Designing an antibody Fv against a secondary thiamine-phosphate synthase enzyme

How can one binder cover a surface that is both oily and charged? The target, a secondary thiamine-phosphate synthase enzyme from Sphaerobacteraceae, presents a strand and a helix where valines, leucines and alanines lie among glutamates and a lysine. Burying nonpolar groups is generally favorable, but burying a charge is costly unless a partner replaces the water it loses.

Target sequence: MIRTTRVVVKIGGGYEMHDLTELVSGAIAESECRAGIVTVFVSHTTAAVTISEYEPGLIADIGPALERIAPAEIRYRHNALNHDDNAHSHLQSSIIGPSLVVPFDGGRLELGTWQRIVLIDGDTHPRDRQVVIQVMGE

Starting heavy and light variable domains: VH: EVQLVQSGAEVKKPGESLKISCRGSGYTFTDYWIGWVRQMPGKGLEWMGIINPDSSNARYSPSFQGQVTISADKSINTAYLQWSSLKASDTAMYYCARVLHSVSSDPDERPYWGQGTLVTVSS VL: DIQMTQSPSSLSASVGDRVTITCRASQSIINVLNWYQQKPGKTPKLLIYAADDLESGVPSRFSGSGSGTDFTLTISSLQPEDFATYYCQQLLQFPNLSFGQGTKVEIK

All structures and outcomes here come from computational prediction, and none was measured in a lab. Binder residues are marked heavy or light and numbered sequentially along each chain, not by an antibody convention. Each variant is made from and compared with the template, meaning the best design so far.

1. Q: Do heavy Asn52 to Thr and light Leu92 to Gly together help or hurt predicted binding? A: They hurt badly. In the template, heavy Asn52 in CDR-H2 hydrogen bonds to Glu32 in a target loop, while light Leu92 in CDR-L3 rests against Glu22 and Leu23 of the target helix. The variant cannot be placed reliably, so its contacts are unknown. Thr removes an amide and Gly removes a whole side chain, and either could be responsible. The starting design remains the template.

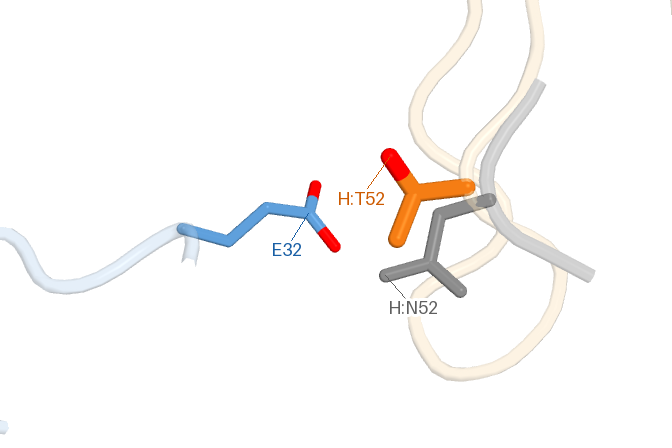
Heavy Asn52 to Thr is overlaid on the template's pose near target Glu32, with the old side chain gray, the new one orange and the target blue. Each close-up shows one of several predicted models, with close polar atoms joined by dashes; the discussion ignores those that don't recur across predictions.

2. Q: How is heavy Ser55 to Arg expected to fare against the template? A: Far worse. Heavy Ser55, also in CDR-H2, makes its own hydrogen bond to target Glu32. Arg offers a complementary charge, yet no dependable bound arrangement emerges. The long side chain may be hard to accommodate where a small hydroxyl sits, though there are no contacts to confirm this. The edit is dropped.

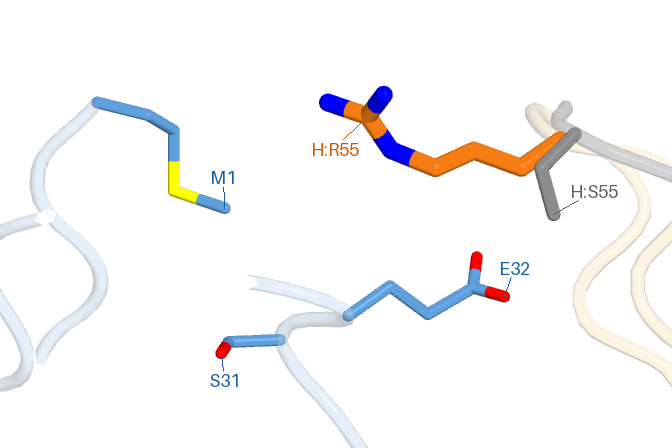
Heavy Ser55 to Arg is overlaid on the template's pose, with target Met1, Ser31 and Glu32.

3. Q: Say we change heavy Ser102 to Tyr and light Pro95 to Leu. Is the prediction a gain, a loss or no real change? A: A gain. Heavy Ser102 in CDR-H3 only grazes target Thr5, Val7 and Leu23, whereas Tyr lies against the strand residues Thr5 and Val7. In CDR-L3, light Pro95 has no consistent contact, and Leu just reaches target Ala29. Heavy Val103 gains packing and a backbone hydrogen bond with target Val8, while heavy His101 and light Asn31 each lose a hydrogen bond. Better coverage of the strand is a plausible cause, but the edits cannot be credited separately. Both enter the template.

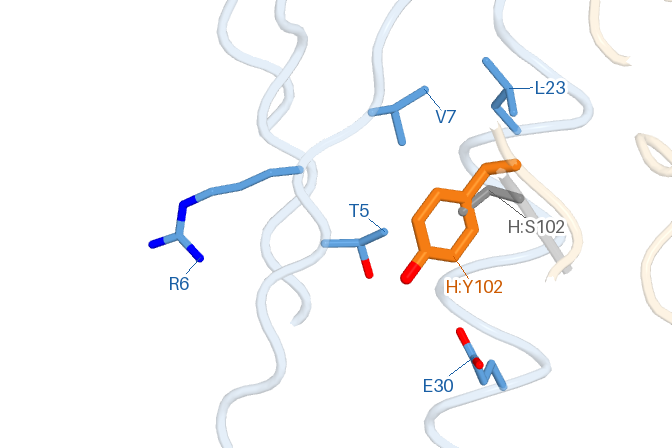
Heavy Ser102 to Tyr is shown with target Thr5, Arg6, Val7, Leu23 and Glu30.

4. Q: Is heavy Asn57 to Phe a predicted improvement over the template? A: No, it is a large step backward. Heavy Asn57 in CDR-H2 both touches target Glu32 and hydrogen bonds to it. Phe keeps the contact but has no donor, which probably leaves the carboxylate covered and short of a partner. Heavy Trp33 also loses its bond to the backbone of target Glu30, and heavy Val103 lets go of target Val8. Asn stays.

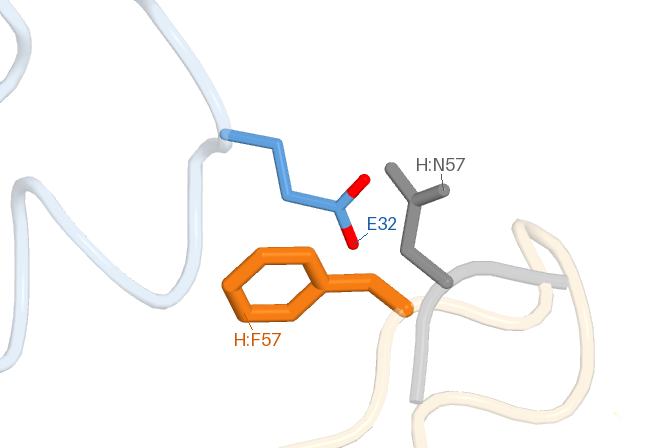
Heavy Asn57 to Phe is shown beside target Glu32.

5. Q: Does light Asp53 to Phe help or hurt modelled binding? A: It hurts. Light Asp53 in CDR-L2 forms a salt bridge with Lys10 on the target strand. Phe spreads across target Val8, Lys10 and Asp128, while light Asn31 loses contact with that lysine. The wider nonpolar contact apparently does not repay the lost charge pairing, and the template keeps Asp.

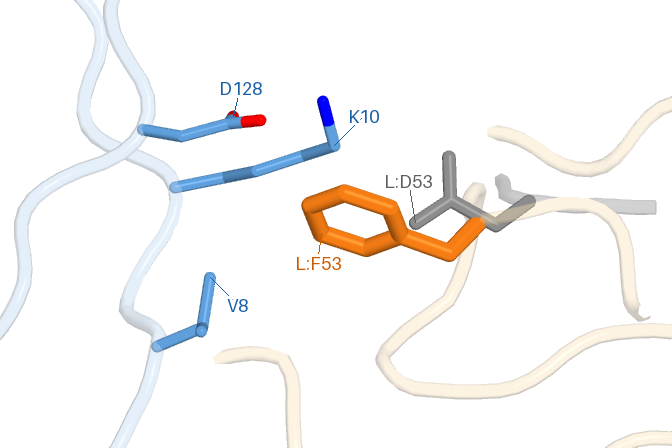
Light Asp53 to Phe is shown with target Val8, Lys10 and Asp128.

6. Q: How does a variant with heavy Ser55 to Arg and heavy Asn57 to Lys fare in the prediction? A: Far worse. Both original residues hydrogen bond to target Glu32. Arg now forms a salt bridge with it, but Lys hardly reaches it, and heavy Trp33, heavy Val103 and light Asp52 each lose an interaction. This suggests that short, well-placed donors suit this glutamate better than extra positive charge does. Neither edit is kept.

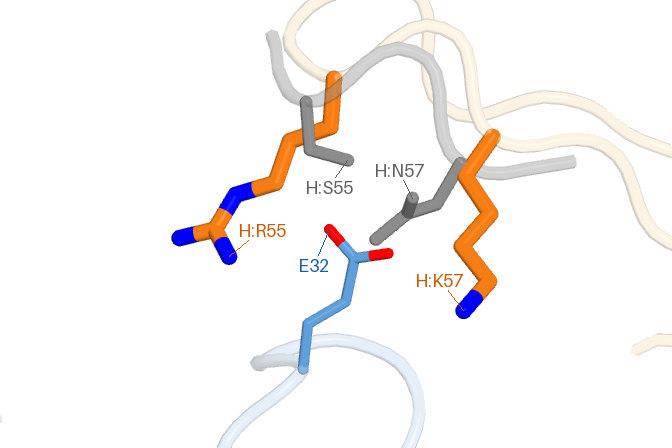
Heavy Ser55 to Arg and heavy Asn57 to Lys are shown beside target Glu32.

7. Q: Suppose we change heavy Asn57 to Tyr. Gain, loss or no real change in computed binding? A: A large loss. Like Phe, Tyr leans on target Glu32 without the hydrogen bond that Asn makes, and the same heavy Trp33 and Val103 interactions disappear. Its hydroxyl, at the far end of a rigid ring, is presumably in no position to replace the amide. The template is unchanged.

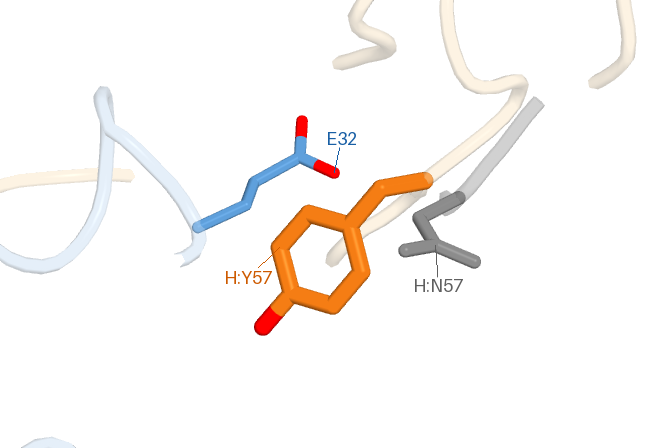
Heavy Asn57 to Tyr is shown beside target Glu32.

8. Q: Is heavy Asn52 to Gln with light Leu92 to Ile expected to improve on the template? A: No, it is about on par. Gln still touches target Glu32, though without the hydrogen bond, and Ile covers target Glu22 and Leu23 as Leu does. Heavy Val103 loses its hold on target Val8, and light Asp52 its packing against target Lys10, with no evident net cost. Both edits preserve chemical character, which may explain the tolerance. Neither is carried forward.

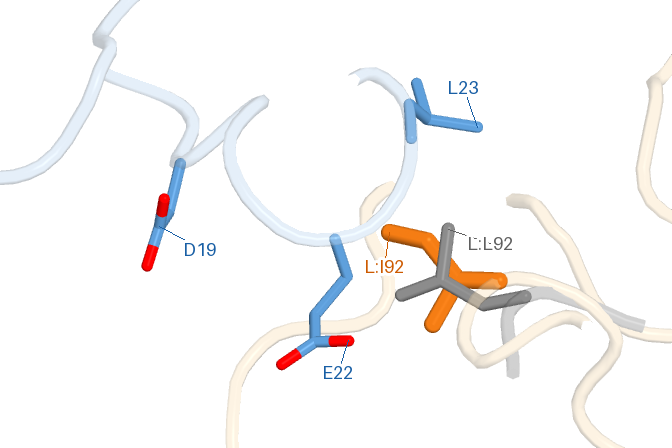
Light Leu92 to Ile is shown with target Asp19, Glu22 and Leu23.

9. Q: Do heavy Ser105 to Leu and light Leu92 to Gly help or hurt predicted binding? A: They hurt. Heavy Ser105 in CDR-H3 bonds backbone to backbone with target Arg6 and also hydrogen bonds to target Gln130. Leu trades those bonds for packing against both residues and target Val8. Meanwhile, Gly gives up most of the contact with target Glu22 and Leu23. The cost could come from the lost polar bonds, the uncovered helix or both. The pair is discarded.

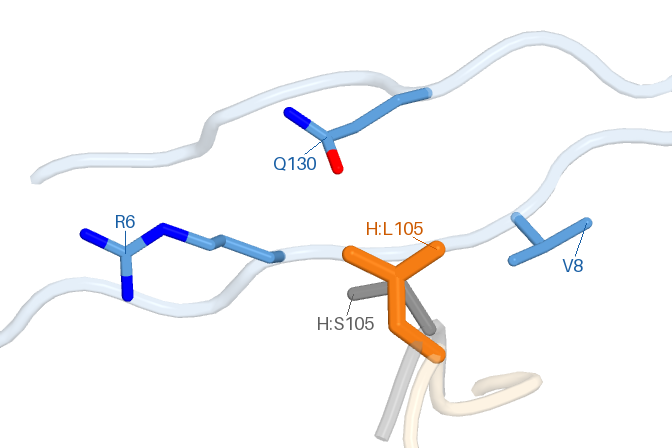
Heavy Ser105 to Leu is shown with target Arg6, Val8 and Gln130.

10. Q: How is heavy Val103 to Ala with light Asp52 to Tyr predicted to fare? A: Worse. Heavy Val103 has packing and a backbone bond with target Val8, whereas Ala makes no lasting contact. In CDR-L2, light Asp52 forms a salt bridge with target Lys10. Tyr stays against that lysine and bonds to its backbone, but cannot pair with its charge. The result echoes variant 5, although the shortened heavy side chain may contribute too. The template stands.

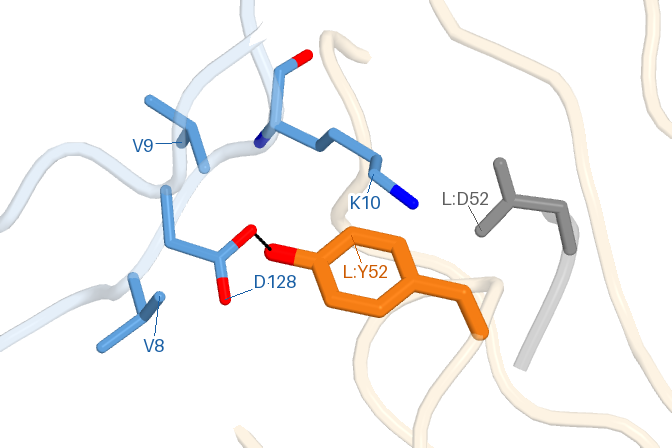
Light Asp52 to Tyr is shown with target Val8, Val9, Lys10 and Asp128.

11. Q: Say we change only heavy Asn52 to Ile. Should we expect a gain, a loss or no real change? A: A large predicted loss. Ile cannot reproduce the amide's hydrogen bond to target Glu32, and the variant has no reliable placement. Gln also loses that bond in variant 8 and is tolerated, so the bond alone is an unlikely explanation. Polarity or shape may matter more, since Ile, like Thr in variant 1, lacks an amide and branches close to the backbone. Asn is retained.

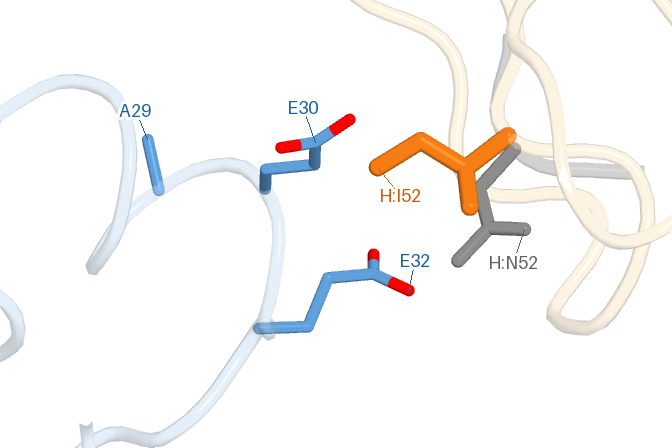
Heavy Asn52 to Ile is overlaid on the template's pose, with target Ala29, Glu30 and Glu32.

12. Q: Is light Ala50 to Gln with light Phe94 to Arg a computed improvement? A: No, it is a step backward. Light Ala50 in CDR-L2 sits against target Lys10, while Gln only brushes it and target Val8. Light Phe94 in CDR-L3 covers Gly26, Ala29 and Glu30 on the target helix. Arg keeps the glycine contact and forms a salt bridge with the glutamate, but heavy Trp33, His101 and Val103 each lose an interaction. A flat ring may suit this helix face better, though either edit could be at fault. Both are dropped.

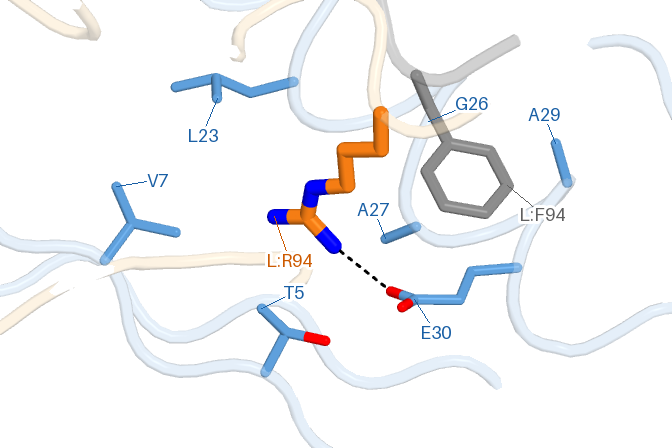
Light Phe94 to Arg is shown with target residues including Gly26, Ala29 and Glu30.

13. Q: Does light Val32 to Phe help or hurt predicted binding? A: It helps. Light Val32 in CDR-L1 scarcely reaches target Leu23. Phe spans target Val7, Val9 and Leu23, probably burying the nonpolar patch where strand meets helix. Light Asn31 also gains hydrogen bonds to the backbones of target Val8 and Lys10. Heavy Tyr102 leaves target Thr5, and heavy Trp33 and Val103 lose their bonds to the target backbone, so those interactions appear dispensable here. Phe joins the template.

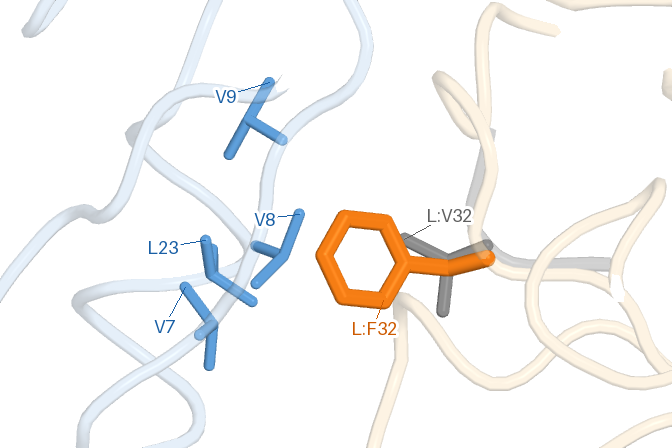
Light Val32 to Phe is shown with target Val7, Val8, Val9 and Leu23.

14. Q: How does light Ala50 to Arg fare when modelled against this template? A: Worse. Light Ala50 now only skims target Lys10. Arg gains contact with target Val8 but brings a positive charge close to the lysine, and light Asn31 loses both bonds to the target backbone. Repulsion is a likely cause, perhaps along with bulk, since the variant with neutral Gln here also falls behind. Ala stays.

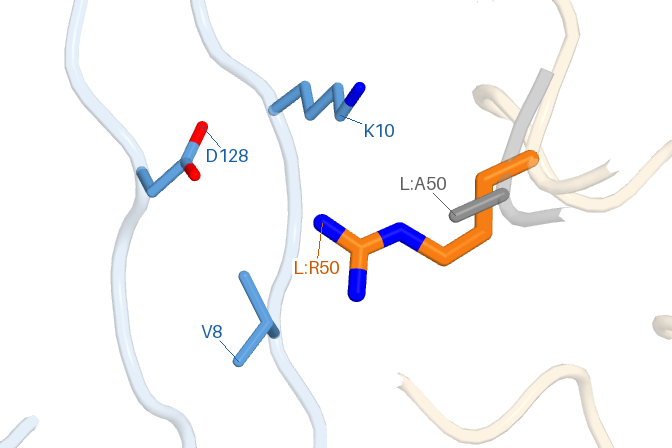
Light Ala50 to Arg is shown with target Val8, Lys10 and Asp128.

15. Q: Suppose we change light Asn31 to Ser. Gain, loss or no real change in predicted binding? A: A gain. Light Asn31 in CDR-L1 hydrogen bonds to the backbones of target Val8 and Lys10 and rests against the lysine. Ser keeps only the packing, so the contacts do not explain the improvement. More hydrogen bonds evidently need not mean a better prediction. Ser is carried into the template.

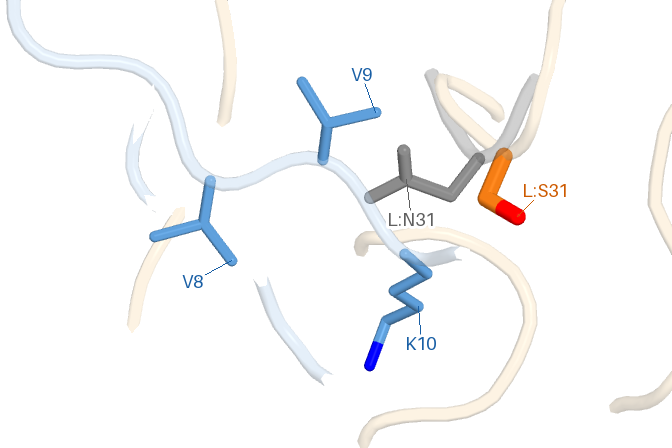
Light Asn31 to Ser is shown with target Val8, Val9 and Lys10.

16. Q: Is heavy Tyr102 to Phe with light Phe32 to His a predicted improvement? A: No, it is a large step backward. Without its hydroxyl, the heavy chain ring shifts from target Val7 and Val8 to Thr5, Val7, Leu23 and Ala27. Light Phe32 touches target Val7 and Leu23, but His retains only the leucine. Heavy His101 and light Leu95 also lose contacts. A more polar ring plausibly suits the oily patch poorly, but its effect cannot be separated from that of the lost hydroxyl. Neither edit is kept.

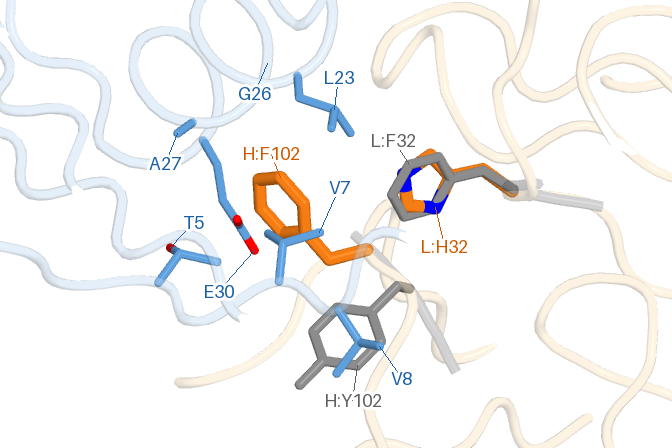
Heavy Tyr102 to Phe and light Phe32 to His are shown with target residues including Thr5, Val7, Val8, Leu23 and Ala27.

17. Q: On the current template, does heavy Ser55 to Arg help or hurt computed binding? A: It hurts. Ser's hydrogen bond to target Glu32 gives way to packing and a salt bridge, which look favorable and do not account for the loss. All three variants with Arg here fall behind, suggesting that confining and desolvating the long side chain costs more than the pairing returns. Ser stays.

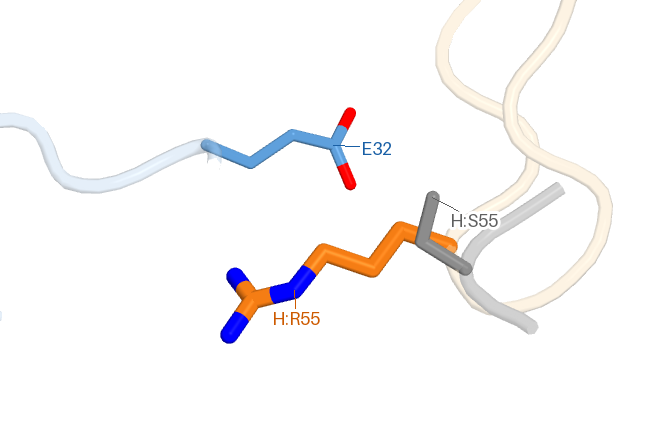
Heavy Ser55 to Arg is shown beside target Glu32.

The best design overall is variant 15, which carries heavy Ser102 to Tyr, light Asn31 to Ser, light Val32 to Phe and light Pro95 to Leu. It is predicted to bind far better than the starting design, and its interface is modelled with confidence.

Final sequences: VH: EVQLVQSGAEVKKPGESLKISCRGSGYTFTDYWIGWVRQMPGKGLEWMGIINPDSSNARYSPSFQGQVTISADKSINTAYLQWSSLKASDTAMYYCARVLHYVSSDPDERPYWGQGTLVTVSS VL: DIQMTQSPSSLSASVGDRVTITCRASQSIISFLNWYQQKPGKTPKLLIYAADDLESGVPSRFSGSGSGTDFTLTISSLQPEDFATYYCQQLLQFLNLSFGQGTKVEIK

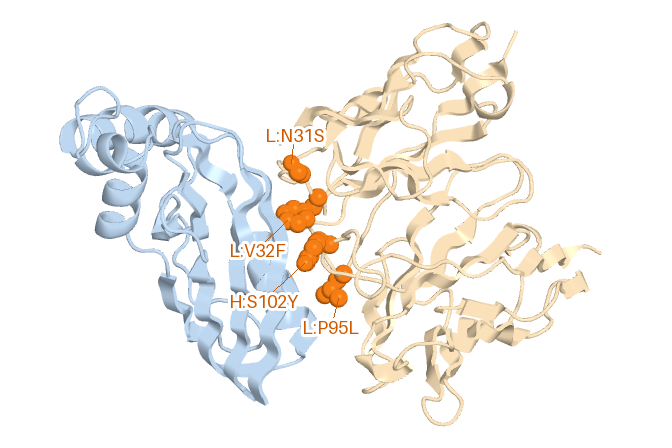
The final complex is shown with the target pale blue, the binder pale orange and the side chains that differ from the start as orange spheres.

What does this target want from a binder? The predictions favor aromatic rings over its nonpolar surface: light Phe32 on target Val7 and Leu23, and heavy Tyr102 on target Val7 and Val8. Along the helix, they favor nonpolar side chains at light Leu92, Phe94 and Leu95, with Ile apparently acceptable at light position 92. Of these, only light Phe32 is supported by an edit made alone. Heavy Trp33, heavy His101 and light Ile30 also contact the target but are untested.

Around target Glu32, the predictions favor compact, neutral, polar side chains at heavy Asn52, Ser55 and Asn57. Around target Lys10, they favor the carboxylates of light Asp52 and Asp53, with small neighbors at light Ser31 and Ala50. They disfavor rings at heavy position 57, Arg at heavy 55, Ile at heavy 52, a positive charge at light 50, and aromatic replacements for the aspartates that pair with the lysine.